Q: What surface does the binder cover?

A: A mostly helical patch of YpzA, an uncharacterized Bacillus subtilis protein, where hydrophobic side chains lie among polar and charged ones.

Q: The target sequence is: MTSEFHNEDQTGFTDKRQLELAVETAQKTTGAATRGQSKTLVDSAYQAIEDARELSQSEELAALDDPEFVKQQQQLLDDSEHQLDEFKE

The starting nanobody, numbered sequentially rather than by an antibody scheme, is: QLQLVESGGGLVQAGGSMRLSCAASGTSFPFYMGWHRQAPGKQRELVAKIFYGLPTYDDSVKGRFTISRDNTKNTVYLQMNSLKVEDTAVYYCAAKTASDPIKDYWGQGTQVTVSS

Structure prediction before any mutation:
Amino acid sequence: MTSEFHNEDQTGFTDKRQLELAVETAQKTTGAATRGQSKTLVDSAYQAIEDARELSQSEELAALDDPEFVKQQQQLLDDSEHQLDEFKE
Amino acid sequence: QLQLVESGGGLVQAGGSMRLSCAASGTSFPFYMGWHRQAPGKQRELVAKIFYGLPTYDDSVKGRFTISRDNTKNTVYLQMNSLKVEDTAVYYCAAKTASDPIKDYWGQGTQVTVSS
């Protein structure tokens, strides 16, 4: 992944695309926490997971009536959370 | 790098309204932008944030404050209505970017004073 955002038009994101990006951010932050091994990085990773999970439960996504997409994204968040939980032990 | 500049603060009567702005400049898109505040003798606390388009508010400001953003200007706004003396604080803009989602960027703060 580059250090800069290559697709610069953020204003047109669909609700599904926003959730995908939020989950990707949580995964990146989780990876950084396991590499950096600090409380600050771990706290940031849990916060990113919580933010993405909150987005996954939005009324906008519920209105799309695609529960399998949402379930798949929530499973990815669960995987990141479990990774952090096991890393801390 | 990302630099944040707050503006719009000042003195306002209780019950009044004020709009804060925070302009972000730099090479990365801030997927998170938000406002924190710090009253004298208190810890800095989250007021409102916008995460990819999802706004979230502290319970003390729900219904009174509205956060919004203009992605073409990389600017976030905080519309503060029905202001109370308890809202008096220095308000700080905060952001995160996708290129380094762990690092927090902060503005210098803008004073909001609500008089009774």

How do they fit together?

A: The starting design has no reliably predicted position on the target. All structures and binding effects here are inferred by computation, not measured.

Q: What does F51L+Y52F+L54R do in the binder's CDR2 loop?

A: Predicted binding is weaker. The mutant loses a ring and a hydroxyl and gains a positive charge, but its placement stays uncertain, so contacts offer no explanation.

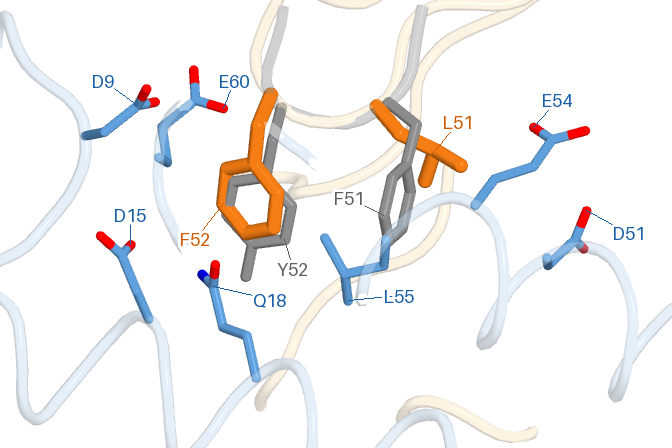
Y52F+F51L near target Gln18, Asp51 and Leu55, with the old binder overlaid on the new pose, old side chains gray, new ones orange and target residues blue. Here and below, any dashes link polar atoms that lie close in one sampled model; only those that persist from model to model count as bonds in the text.

Q: And Y52F+I102V?

A: It comes out behind the start in the prediction. Removing the CDR2 hydroxyl while shortening a CDR3 side chain leaves the pose unresolved.

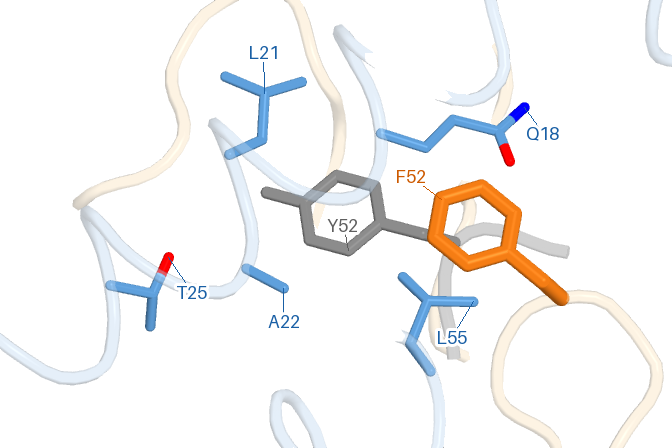
Y52F beside target Gln18, Leu21 and Leu55.

Q: What about F29Y+Y52F?

A: Predicted affinity is about unchanged. CDR1 gains a hydroxyl as CDR2 loses one, with still no dependable pose. The start remains the running best.

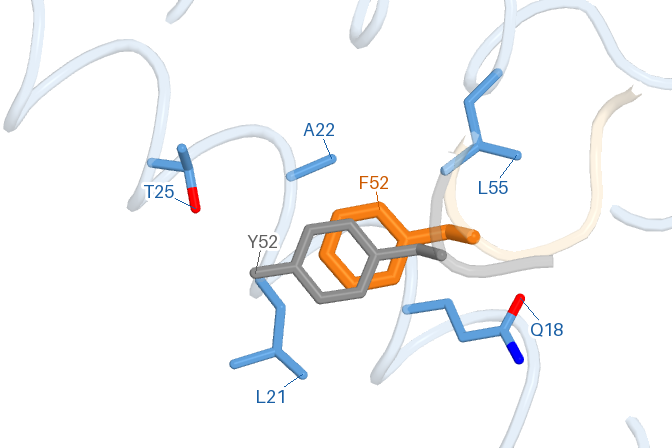
Y52F with target Leu21, Ala22 and Thr25.

Q: How does Y52F+L54R+D104T fare?

A: Predicted affinity is higher, making this the running best. A pose emerges: binder Phe52 rests against target Phe13, Gln18 and Leu21, while binder Arg54 lies along target Leu55, hydrogen-bonds to Ser58 and forms a salt bridge with Glu60. Thr104 in CDR3 makes no lasting contact, though shedding a negative charge may help near an acidic surface. No swap earns the credit alone.

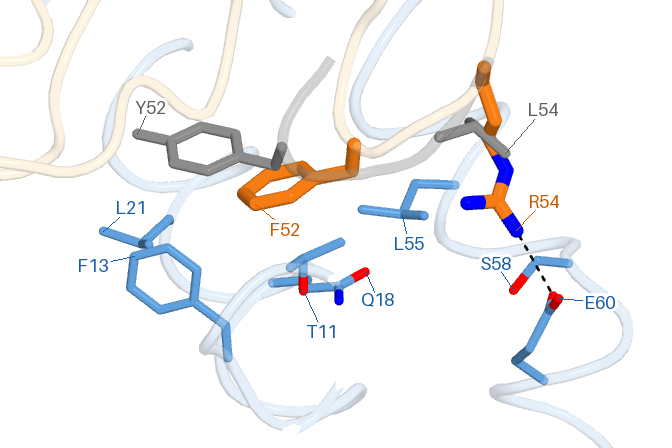
Y52F+L54R with target Phe13, Leu21, Ser58 and Glu60.

Q: Building on that, F51L+K96R?

A: Predicted binding weakens, and the pose becomes uncertain. Binder Phe51 lies against target Ala22 and Asp51 in the running best, whereas Lys96 in CDR3 has no steady partner. The two effects cannot be separated.

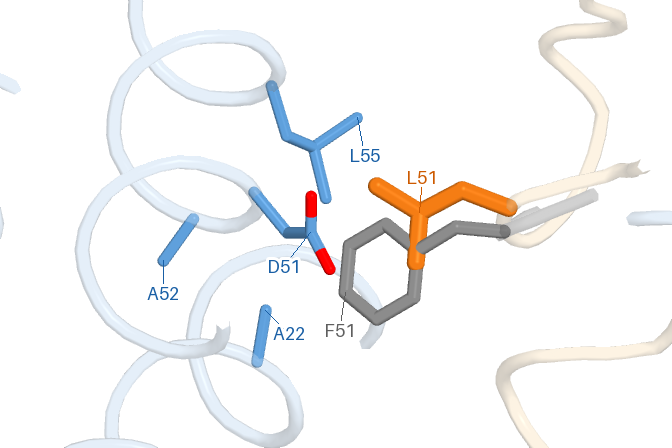
F51L near target Ala22, Asp51 and Leu55.

Q: What happens with F52H+R54Q+A98I?

A: This mutant falls far behind in the prediction and has no trustworthy placement. Histidine makes the Phe52 site more polar, glutamine cannot keep the salt bridge to target Glu60, and isoleucine adds bulk beside target Leu21. Any could contribute.

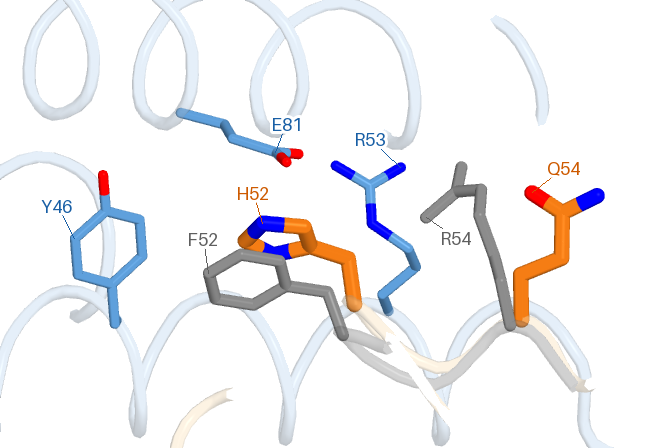
F52H+R54Q, old binder overlaid on the new pose, with target Tyr46, Arg53 and Glu81.

Q: And K49T+F52Y+P101N?

A: Predicted affinity is much lower, with no clear pose. The swaps remove the lysine paired with target Asp51, restore a hydroxyl near target Phe13 and replace the CDR3 proline against target Thr25. The lost charge pair is one plausible cost.

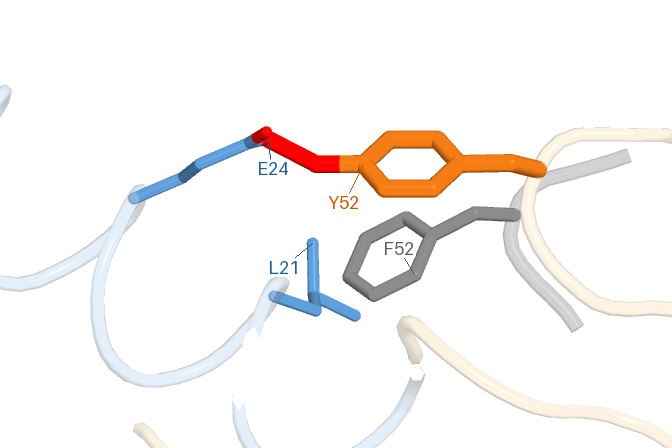
F52Y, old binder overlaid on the new pose, with target Leu21 and Glu24.

Q: What about F51N+P101Q?

A: Predicted binding is far weaker. Polar amides replace the binder's nonpolar contacts with target Ala22, Asp51 and Thr25, and the pose is no longer dependable, suggesting that this running best relies on some of that packing.

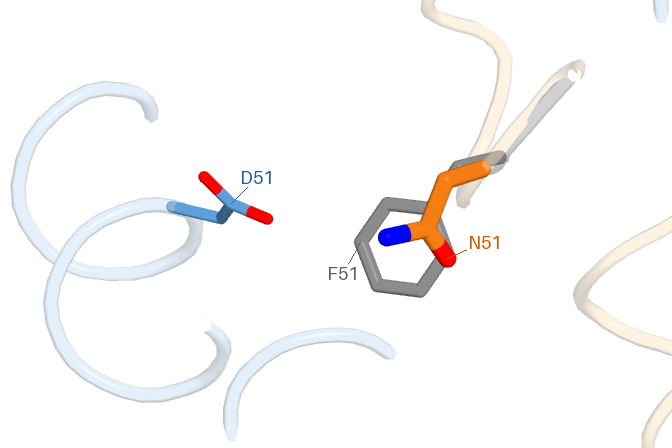
F51N, old binder overlaid on the new pose, with target Asp51.

Q: How does K96R+A98L do in CDR3?

A: It comes out ahead in the prediction and becomes the running best. Binder Leu98 reaches target Phe13 as well as Leu21, plausibly filling hydrophobic space that alanine leaves open. Binder Arg96 grazes target Gln47, Asp51 and their neighbours.

The pose shifts too, adding salt bridges from binder Lys49 to target Glu54 and from binder Arg54 to target Asp15. Binder Phe52 leaves target Phe13, and the hydrogen bond to target Ser58 goes.

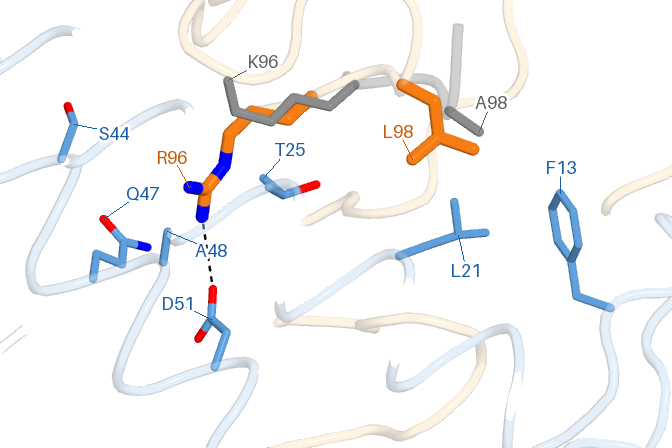
K96R+A98L with target Phe13, Leu21, Gln47 and Asp51.

Q: What of F51I+R54Q+L98Y?

A: Predicted affinity drops sharply, and placement is unreliable. Glutamine gives up the charge pairing with target Asp15 and Glu60, isoleucine replaces a ring beside target Leu55, and tyrosine may crowd target Phe13 and Leu21.

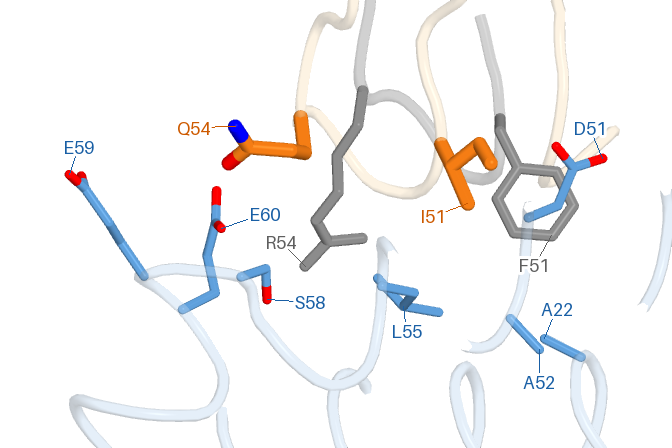
F51I+R54Q with target Asp51, Leu55 and Glu60.

Q: And F51N+P101Q on this running best?

A: It comes out about level in the prediction and is not carried forward. In a shifted pose, binder Asn51 trades packing for a hydrogen bond to the backbone of target Asp51, and binder Gln101 hydrogen-bonds to target Thr25 and Lys28. The same pair is very costly without Arg96 and Leu98, so tolerance depends on the surrounding design.

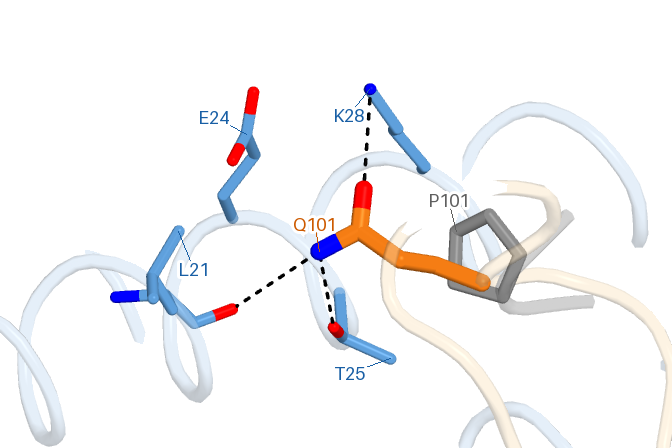
P101Q beside target Thr25 and Lys28.

Q: What does F29Y+P55I+R96S do?

A: Predicted binding is weaker. The swaps alter binder Phe29 against target Thr11, binder Pro55 against target Phe5, and the arginine near target Asp51. Without a credible new pose, the cause stays open.

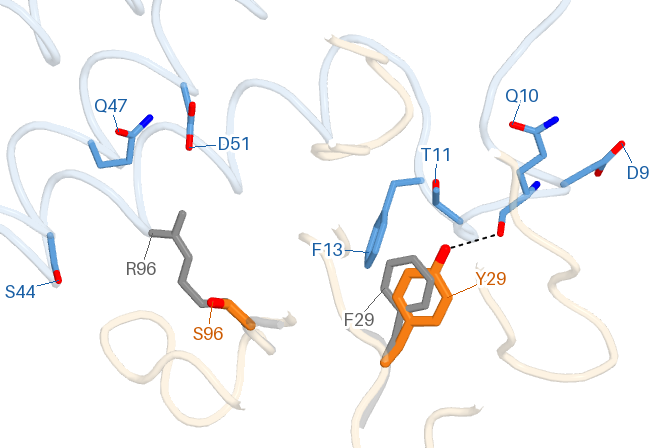
F29Y+R96S with target Thr11, Gln47 and Asp51.

Q: And F31Y+G53S+K103G, one swap in each CDR?

A: Predicted affinity rises, and all three join the running best. Binder Tyr31 sits more firmly against target Thr25 than phenylalanine does, binder Ser53 brushes target Thr11, and binder Gly103, replacing an unengaged lysine, skims target Thr29, Leu41 and Ser44.

The pose moves, bringing binder Phe29 and Phe52 onto target Phe13 while loosening binder Pro101 from target Thr25. The gain may reflect this overall reseating.

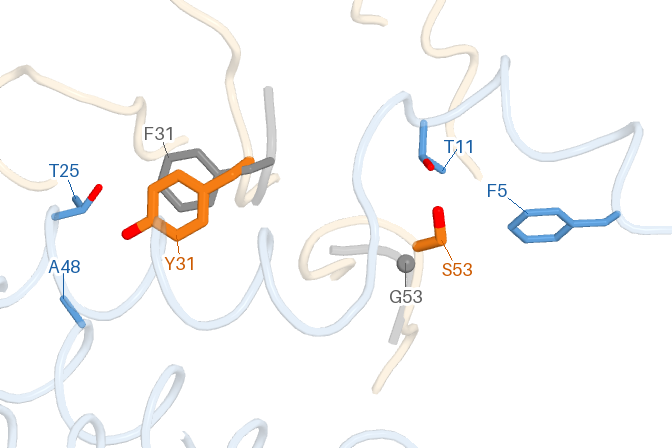
F31Y+G53S with target Thr11, Thr25 and Ala48.

Q: How about Y31F+S53G+L98I?

A: The mutant comes out behind in the prediction. Binder Phe31 and Ile98 keep the contacts with target Thr25 and Leu21, and Gly53 has no steady partner. However, binder Phe29 and Phe52 both leave target Phe13, which may outweigh contacts gained elsewhere.

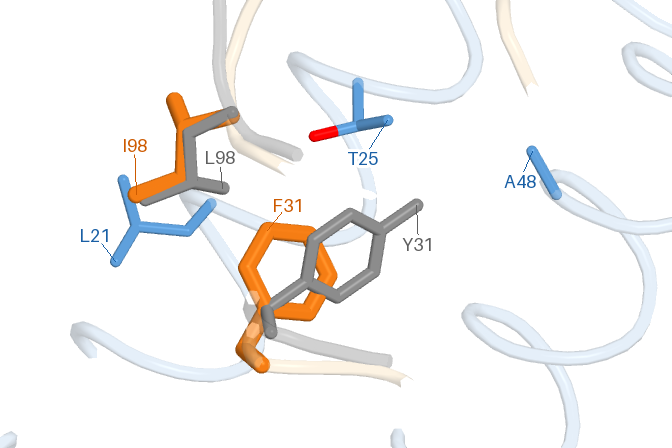
Y31F+L98I with target Leu21, Thr25 and Ala48.

Q: What happens with F52Y+R96K+T104A?

A: Predicted affinity is lower. In a shifted pose, binder Tyr52 hydrogen-bonds to target Thr25 and the Leu21 backbone but leaves Phe13. Binder Lys96 lacks arginine's salt bridge to target Asp51, and binder Ala104 loses threonine's hydrogen bond to target Ser44. The new bonds apparently do not repay the losses.

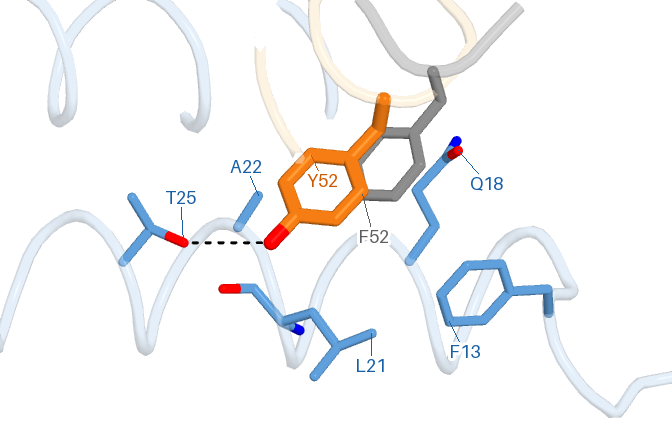
F52Y with target Phe13, Leu21 and Thr25.

Q: And K49R+R54N+P101Q?

A: Predicted binding is much weaker, with the pose unresolved. Short, neutral asparagine cannot reproduce the salt bridges to target Asp15 and Glu60. Binder Arg49 keeps its charge but may fit target Asp51 and Glu54 differently, and replacing the lightly engaged proline may loosen CDR3.

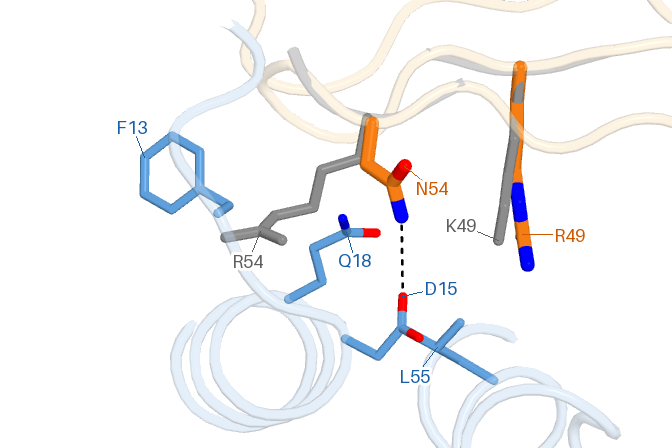
K49R+R54N, old binder overlaid on the new pose, with target Asp15, Gln18 and Leu55.

Q: How does F51L+P55T fare?

A: It comes out ahead in the prediction and becomes the running best. Binder Leu51 keeps contact with target Asp51 and Leu55, exchanging Ala22 for Glu54. Binder Thr55, like the proline it replaces, has no steady partner.

Elsewhere, binder Tyr31 gains a hydrogen bond to target Asp51 and binder Phe52 reaches target Leu55, while binder Lys49 and Thr104 release target Asp51 and Ser44, respectively. F51L also appears in mutants that fall behind, so any benefit seems to depend on context.

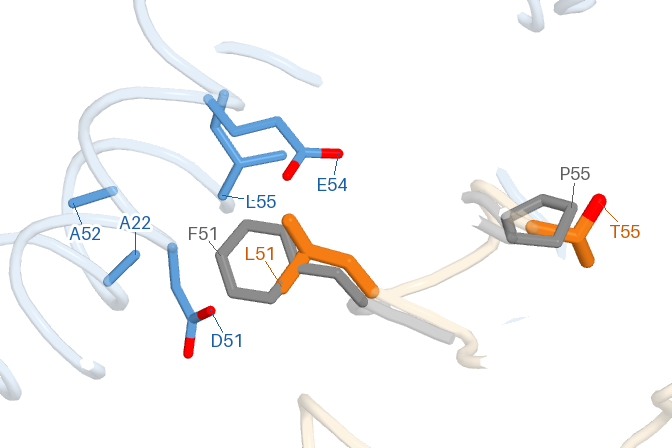
F51L+P55T with target Asp51, Glu54 and Leu55.

Q: Which design is best overall?

A: This one, carrying F31Y+F51L+Y52F+G53S+L54R+P55T+K96R+A98L+K103G+D104T. Its predicted binding is far stronger than the start's, with moderate confidence in the interface.

Its sequence is: QLQLVESGGGLVQAGGSMRLSCAASGTSFPYYMGWHRQAPGKQRELVAKILFSRTTYDDSVKGRFTISRDNTKNTVYLQMNSLKVEDTAVYYCAARTLSDPIGTYWGQGTQVTVSS

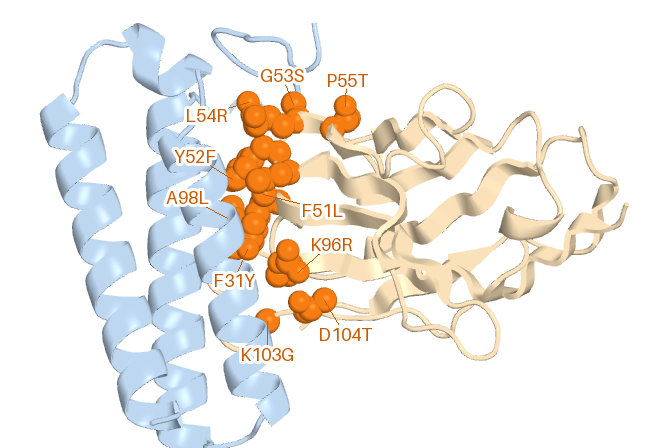
The final complex, target pale blue and binder pale orange, with side chains that differ from the start as orange spheres.

Q: What does this target want from a binder?

A: The predictions favor hydrophobic packing flanked by positive charges. Binder Phe29 and Phe52 cover target Phe13, binder Leu51 and Phe52 meet target Leu55, and binder Leu98 covers target Leu21. Binder Lys49, Arg54 and Arg96 pair with target Glu54, Glu60 and Asp51, respectively. The hydroxyl-bearing binder residues Tyr31, Ser53 and Thr104 add hydrogen bonds to target Asp51, Asp9 and Gln47.

They disfavor mutants with neutral residues in place of those positive ones, histidine or tyrosine at binder position 52, or isoleucine or tyrosine at 98. Because the swaps come in groups, each preference is an inference, best rechecked whenever the pose shifts.